The target is the cyanophage baseplate Pam3 plug gp18 domain-containing protein from Silvanigrellales.

Target sequence, possibly a single domain of the protein: MALFEIPLLKSKYYEFSIPLDGTVFNFEFCWNERSERFFISLYDSEKNLIISSVPAVIKIPLFYGIKEKKLPNGKLFFIDTTNSLKKYIFQDFGTKIKLFYEGKG

Starting nanobody, numbered sequentially along the chain: QVQLVESGGGSVQAGGSLRLSCAASGSFSGIREMGWFRQAPGKEREGVAALYKGGGITYYANSVKGRFTVSLDNAKNTVYLQMNSLKPEDTALYYCAARGPVRFLTLEPEEYDYWGQGTQVTVSA

Here is the predicted structure of the unmutated complex.
């Protein structure tokens, strides 16, 4: 089992590619001003959509309860590293709130 | 201290391809992120693509997405930029850059510590 942090970009919209357990995924992060949260879409290595606009929630794995075989095998989750936030703002993501991946061992 | 040496630049017709290389030497173990930057005449230096070594994360400027690919050969401490479907607006001096500790991923030139001398890419119509 491997646990590591995925650093974030400081932007309201961005994309990046990352291999997770040997499979390349393409992420799209989009900040929604109205709901005040990031929504995350995931694409496979050929840029085909796997899942769209999943809201970023804290502590619970991002894709918890979703039955989609093309999702990463491990767990992706946001953690409030201060353990004190009562609400989250854009500036907290990448600083107080960090993204982790826990691979299947 | 890290030294970066770019190669692979040249002249090519629009639609063509080039592969740039950046060989890193010296104290490379502290380097966490490497990027490609470019500067066209009369313009400011801009980020093109970057690779964060932890986890192999890659990301690109909007102007090159789908056409350029950044990769790393850890055994050779060499980062590559594969440039496909080149356009005249890609004409620039291309720089390799590197930095140590990373809190945020970024293509901002001011955040990079080590720089190569650059390699020229010229794309004719």

All structures and effects described here come from computation, and none has been measured by experiment.

## Trial 1: Phe104His

Phe104His, in the nanobody's CDR3, sharply decreases predicted affinity. The phenylalanine lies against the target's loop residues Leu9, Lys10, Gly94 and Thr95, whereas histidine retains only Lys10. The smaller, more polar ring probably covers this patch less well, a loss the starting design does not absorb.

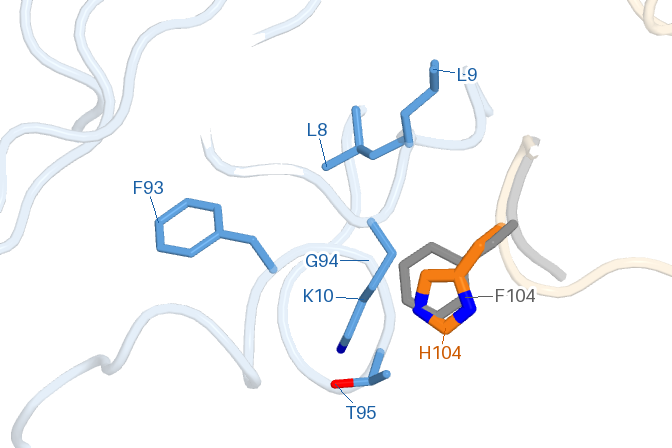
Phe104His near target Leu9, Lys10, Gly94 and Thr95, with the old side chain in gray, the new one in orange and target residues in blue. Dashes in these pictures mark polar contacts in a single prediction; the text goes by what most predictions agree on, which may be fewer bonds.

## Trial 2: Thr58Pro + Leu105Tyr

With Thr58Pro + Leu105Tyr, predicted affinity decreases greatly. Both original residues form backbone-to-backbone hydrogen bonds, CDR2's Thr58 with target Ser17 and CDR3's Leu105 with target Leu8, and Leu105 also rests on target Pro7 and Leu9. The variant cannot be placed reliably on the target. Proline may disturb the backbone pairing, or tyrosine may be too bulky, but their effects cannot be separated.

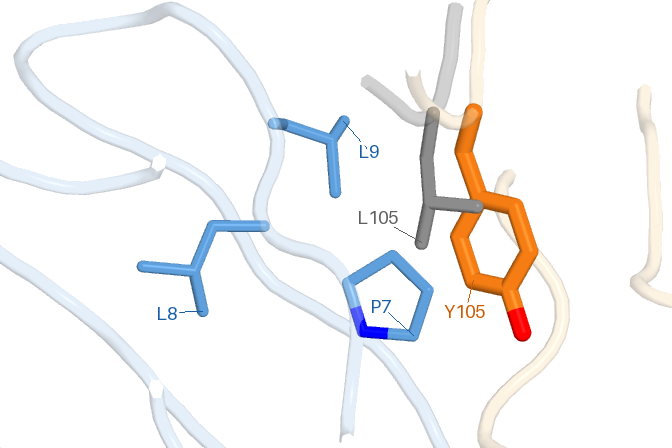
Leu105Tyr, superimposed on the earlier design's pose, beside target Pro7, Leu8 and Leu9.

## Trial 3: Ile57Phe + Phe104His

Ile57Phe + Phe104His also produces a large decrease in predicted affinity. Ile57, in CDR2, normally sits against Phe16 and Ile18 on a target strand, but here no dependable binding geometry emerges. Because Phe104His is already damaging by itself in this background, the trial says little about the ring at position 57.

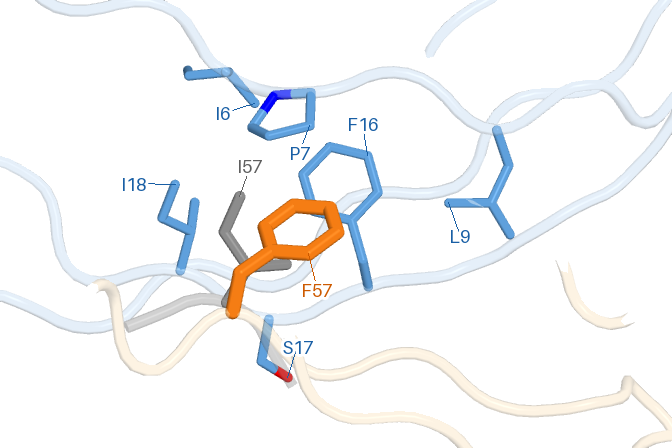
Ile57Phe with target Pro7, Phe16 and Ile18 among the surrounding residues.

## Trial 4: Gly55Asp

Gly55Asp, in CDR2, decreases predicted affinity by a wide margin. The glycine only grazes target Ile18 and Pro19, and the aspartate variant has no well-defined placement. A likely explanation is that a carboxylate is costly to strip of water beside such nonpolar residues.

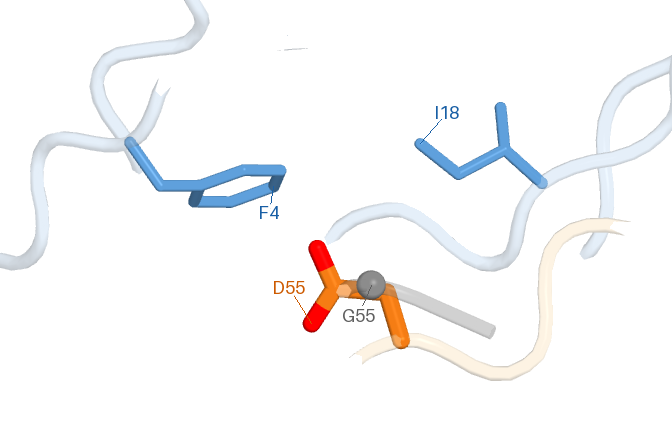
Gly55Asp, overlaid on the earlier design's pose, near target Phe4 and Ile18.

## Trial 5: Gly55Leu

Predicted affinity increases with Gly55Leu. Where glycine offers no side chain, leucine reaches target Phe4, and the nanobody's Ile57 gains contact with target Pro7. The improvement plausibly comes from burying more hydrophobic surface, both directly and through a closer fit of the neighbouring residue. This variant becomes the best design so far, and Leu55 is carried forward.

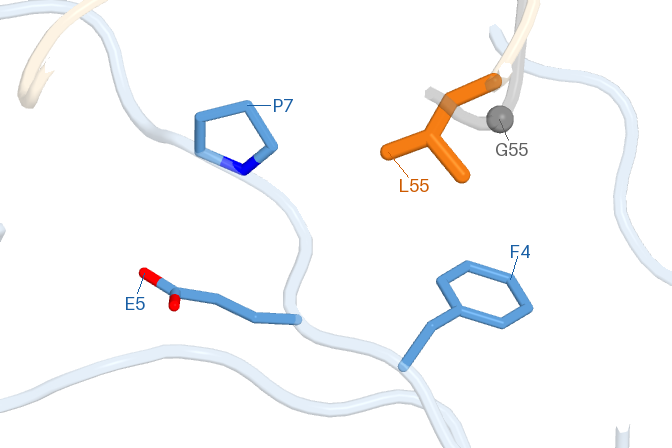
Gly55Leu with target Phe4, Glu5 and Pro7.

## Trial 6: Ile57Tyr

Ile57Tyr causes a steep decrease in predicted affinity. In the best design so far, the isoleucine nestles among target Pro7, Phe16 and Ile18; with tyrosine, the arrangement of the complex becomes uncertain. The site seems to suit a compact aliphatic group better than a long aromatic one, a reading compatible with the phenylalanine variant of trial 3.

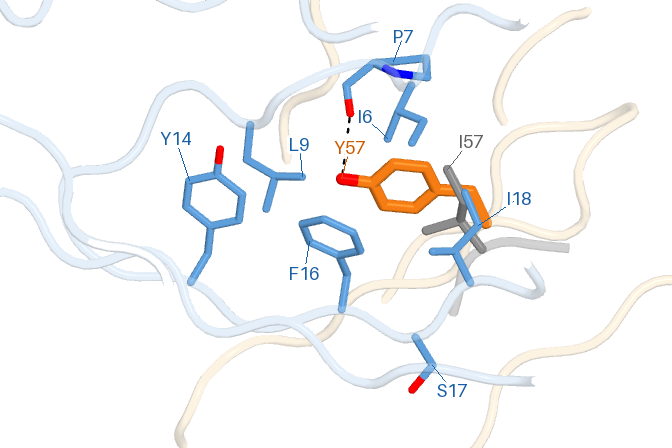
Ile57Tyr amid target residues including Pro7, Phe16 and Ile18.

## Trial 7: Phe104His

Phe104His, now made in the presence of Leu55, leaves predicted affinity essentially unchanged. As in trial 1, histidine keeps target Lys10 and gives up Leu9, Gly94 and Thr95, so these contacts do not explain the different outcome. The added packing in CDR2 may make the interface less dependent on position 104. The substitution brings no advantage, and Phe104 stays.

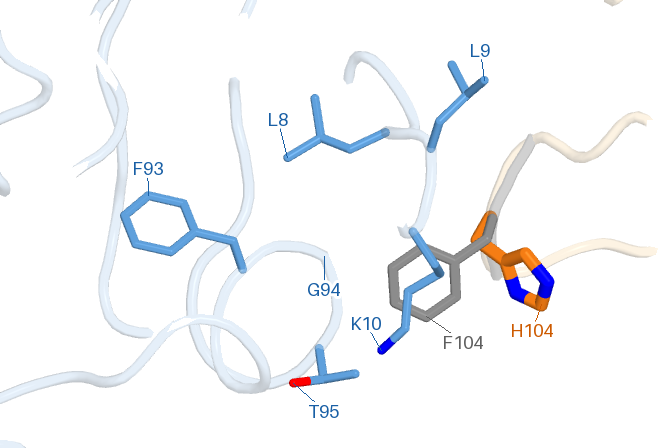
Phe104His beside target Leu9, Lys10, Gly94 and Thr95.

## Trial 8: Leu55Phe + Thr58Ser

A large decrease in predicted affinity follows Leu55Phe + Thr58Ser. Phenylalanine extends the contact at position 55 from target Phe4 to Glu5, Ile6 and Ile18, while serine preserves the backbone hydrogen bond with target Ser17. Nothing in these contacts accounts for the loss. The ring may fit awkwardly, or serine may support an extended backbone less well than the β-branched threonine.

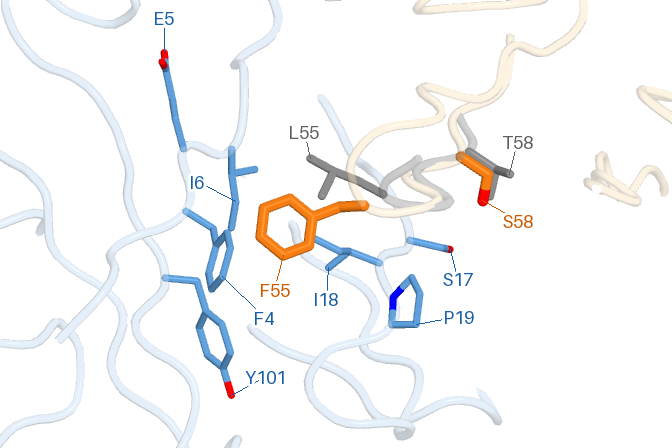
Leu55Phe + Thr58Ser with target Phe4, Glu5, Ile6, Ser17 and Ile18.

## Trial 9: Leu55Gly + Thr58Ala

Leu55Gly + Thr58Ala decreases predicted affinity substantially, and the variant finds no reliable position on the target. Returning to glycine removes the side chain that meets target Phe4, presumably undoing the gain of trial 5. Alanine could in principle still pair with target Ser17 through its backbone, but it favors a strand conformation less than threonine does and may add to the loss.

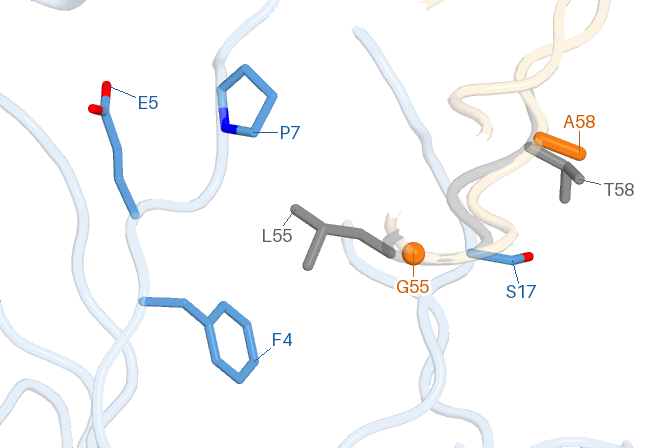
Leu55Gly + Thr58Ala, placed on the earlier design's pose, with target Phe4, Pro7 and Ser17.

## Trial 10: Arg32Lys + Gly56Arg

Arg32Lys + Gly56Arg increases predicted affinity. Position 32, in CDR1, has no persistent contact with the target as either residue. In CDR2, Gly56 merely brushes target Ser17, Ile18 and Pro19, whereas arginine settles against Pro19, perhaps using the aliphatic part of its side chain. That contact is the more obvious explanation, although neither substitution is tested alone. Both join Leu55 in the best design so far.

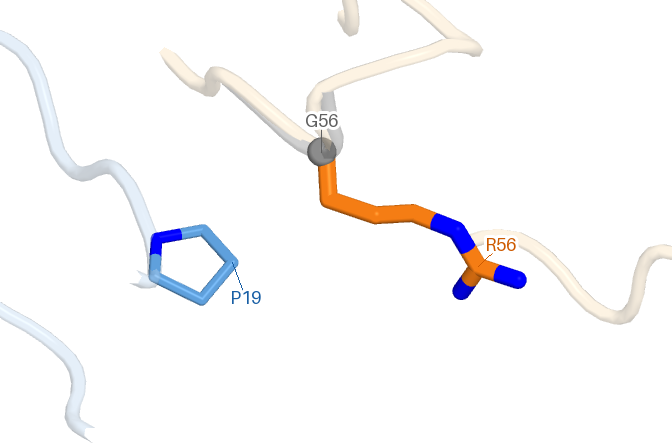
Gly56Arg next to target Pro19.

## Trial 11: Tyr52Val + Leu55His

Predicted affinity decreases markedly with Tyr52Val + Leu55His. The pair replaces two CDR2 residues that lie on the target's N-terminal segment, Tyr52 on Pro7 and Leu55 on Phe4, and no trustworthy model of the complex results. Valine lacks the flat aromatic face that suits a proline ring, and histidine is more polar than leucine. Either change could be responsible.

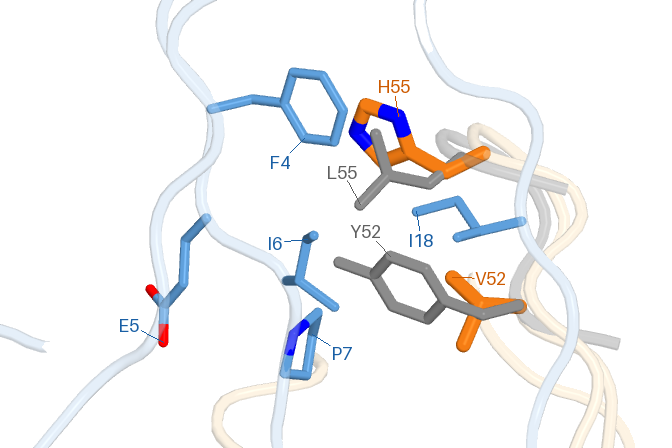
Tyr52Val + Leu55His near target Phe4, Ile6, Pro7 and Ile18.

## Trial 12: Leu55Tyr

Leu55Tyr alone is enough to decrease predicted affinity greatly. Tyrosine keeps the contact with target Phe4 and adds one with Ile18, so a loss of partners is not the explanation. Together with trial 8, the result suggests that leucine's flexible, branched shape fits this site better than a rigid ring.

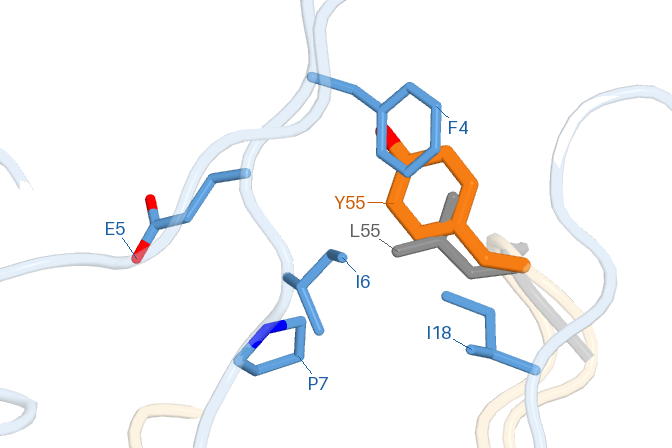
Leu55Tyr with target Phe4, Ile18 and nearby residues.

## Trial 13: Tyr59Pro

For Tyr59Pro, the decrease in predicted affinity is severe. This CDR2 tyrosine bridges target Leu9 and Phe16, and the proline variant cannot be positioned with confidence. Proline removes the aromatic surface and constrains the backbone immediately after Thr58, so it probably harms both the packing and the pairing with target Ser17.

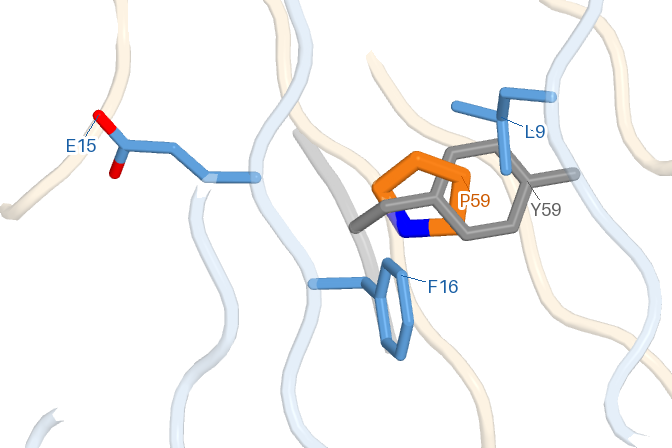
Tyr59Pro beside target Leu9, Glu15 and Phe16.

## Trial 14: Thr58Arg + Phe104Leu

Thr58Arg + Phe104Leu strongly decreases predicted affinity. Without a settled binding geometry, neither the hydrogen bond to target Ser17 nor the packing on target Leu9, Lys10, Gly94 and Thr95 can be confirmed. The tolerance of histidine in trial 7 casts some suspicion on Arg58, but leucine is not aromatic and may behave differently at position 104.

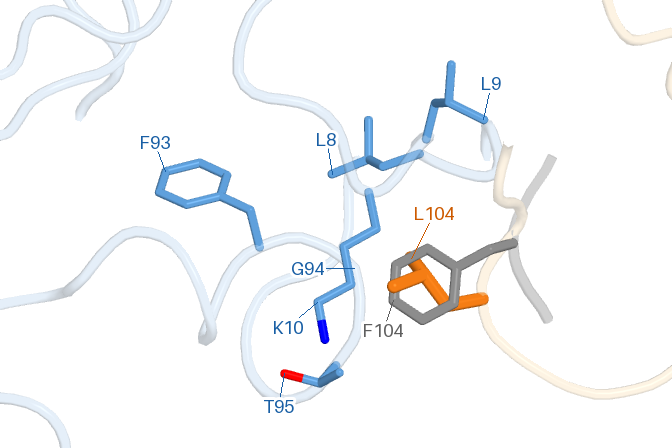
Phe104Leu with target Leu9, Lys10, Gly94 and Thr95.

## Trial 15: Leu55Trp + Arg56Ile

Leu55Trp + Arg56Ile leads to a pronounced decrease in predicted affinity. Tryptophan spreads beyond target Phe4 to Glu5, Ile6, Ile18, Leu20 and Tyr101, and forms a hydrogen bond to the Glu5 backbone. Isoleucine gives up arginine's firm contact with target Pro19 and only skims Ser17, Ile18 and Pro19. The loss may arise at either position, but once more a larger footprint at 55 does not bring a better design.

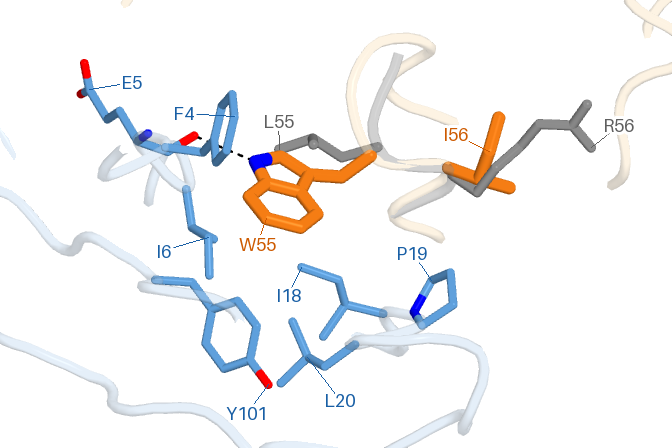
Leu55Trp + Arg56Ile with target Phe4, Glu5, Ile6, Ile18, Pro19, Leu20 and Tyr101.

## Trial 16: Tyr52Lys + Thr58Lys

With Tyr52Lys + Thr58Lys, predicted affinity decreases heavily and the nanobody's placement is left unresolved. Flexible, charged side chains replace both the ring that covers target Pro7 and the threonine paired with target Ser17. Poorer packing and a less well-ordered backbone are both plausible causes, and the trial does not distinguish them.

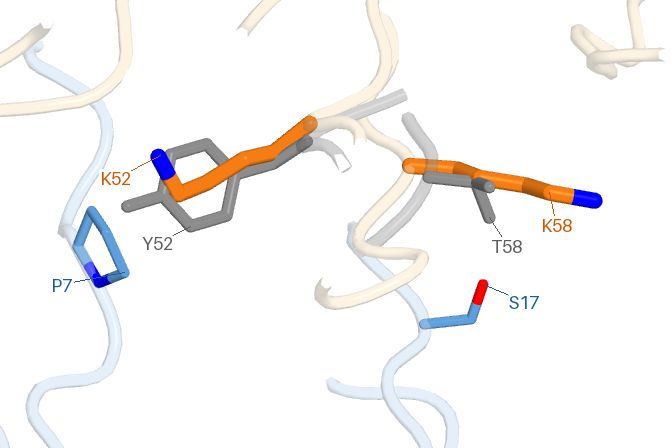
Tyr52Lys + Thr58Lys near target Pro7 and Ser17.

## The resulting design and what the target favors

The best design overall carries Arg32Lys + Gly55Leu + Gly56Arg. Its predicted affinity is far higher than that of the starting nanobody, and its interface is modelled with confidence.

Final sequence: QVQLVESGGGSVQAGGSLRLSCAASGSFSGIKEMGWFRQAPGKEREGVAALYKGLRITYYANSVKGRFTVSLDNAKNTVYLQMNSLKPEDTALYYCAARGPVRFLTLEPEEYDYWGQGTQVTVSA

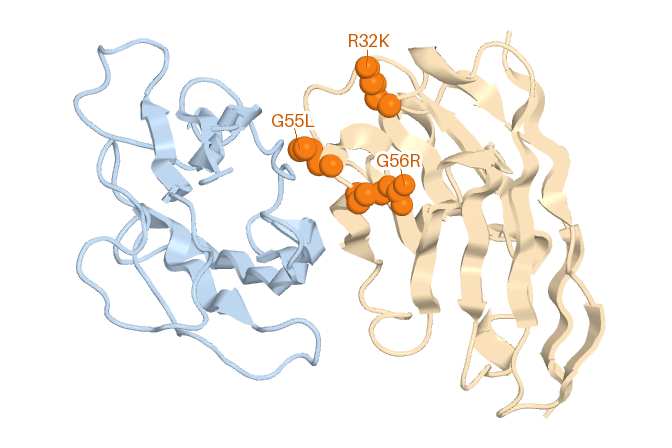
The whole final complex, with the target in pale blue, the nanobody in pale orange and the side chains that differ from the start as orange spheres.

The predictions favor a largely hydrophobic interface carried by CDR2 and CDR3 and held in register by backbone hydrogen bonds. The clearest preferences are for medium-sized aliphatic side chains: Leu55 against target Phe4, and Ile57 among target Pro7, Phe16 and Ile18. Aromatic residues serve elsewhere, with Tyr52 on target Pro7, Tyr59 across target Leu9 and Phe16, and Phe104 on the target loops around Lys10 and Gly94. Histidine is tolerated at 104 in the design with Leu55, but not in the starting one. Arg56, lying on target Pro19, is favored in combination with Lys32.

Thr58 and Leu105 supply the backbone pairing with target Ser17 and Leu8, and Leu105 also covers target Pro7 to Leu9. Both are best kept, as is Tyr52, although all three are only ever changed alongside another residue. The framework residue Lys65 forms a salt bridge with target Glu15, whose contribution is untested.

The predictions argue against aspartate at 55, aromatic rings at 55 or 57, and proline in the 58–59 stretch, with the direct evidence coming from Gly55Asp, Leu55Tyr, Ile57Tyr and Tyr59Pro. They favor side chains that match the shape of the target's nonpolar surface over those that simply touch more of it.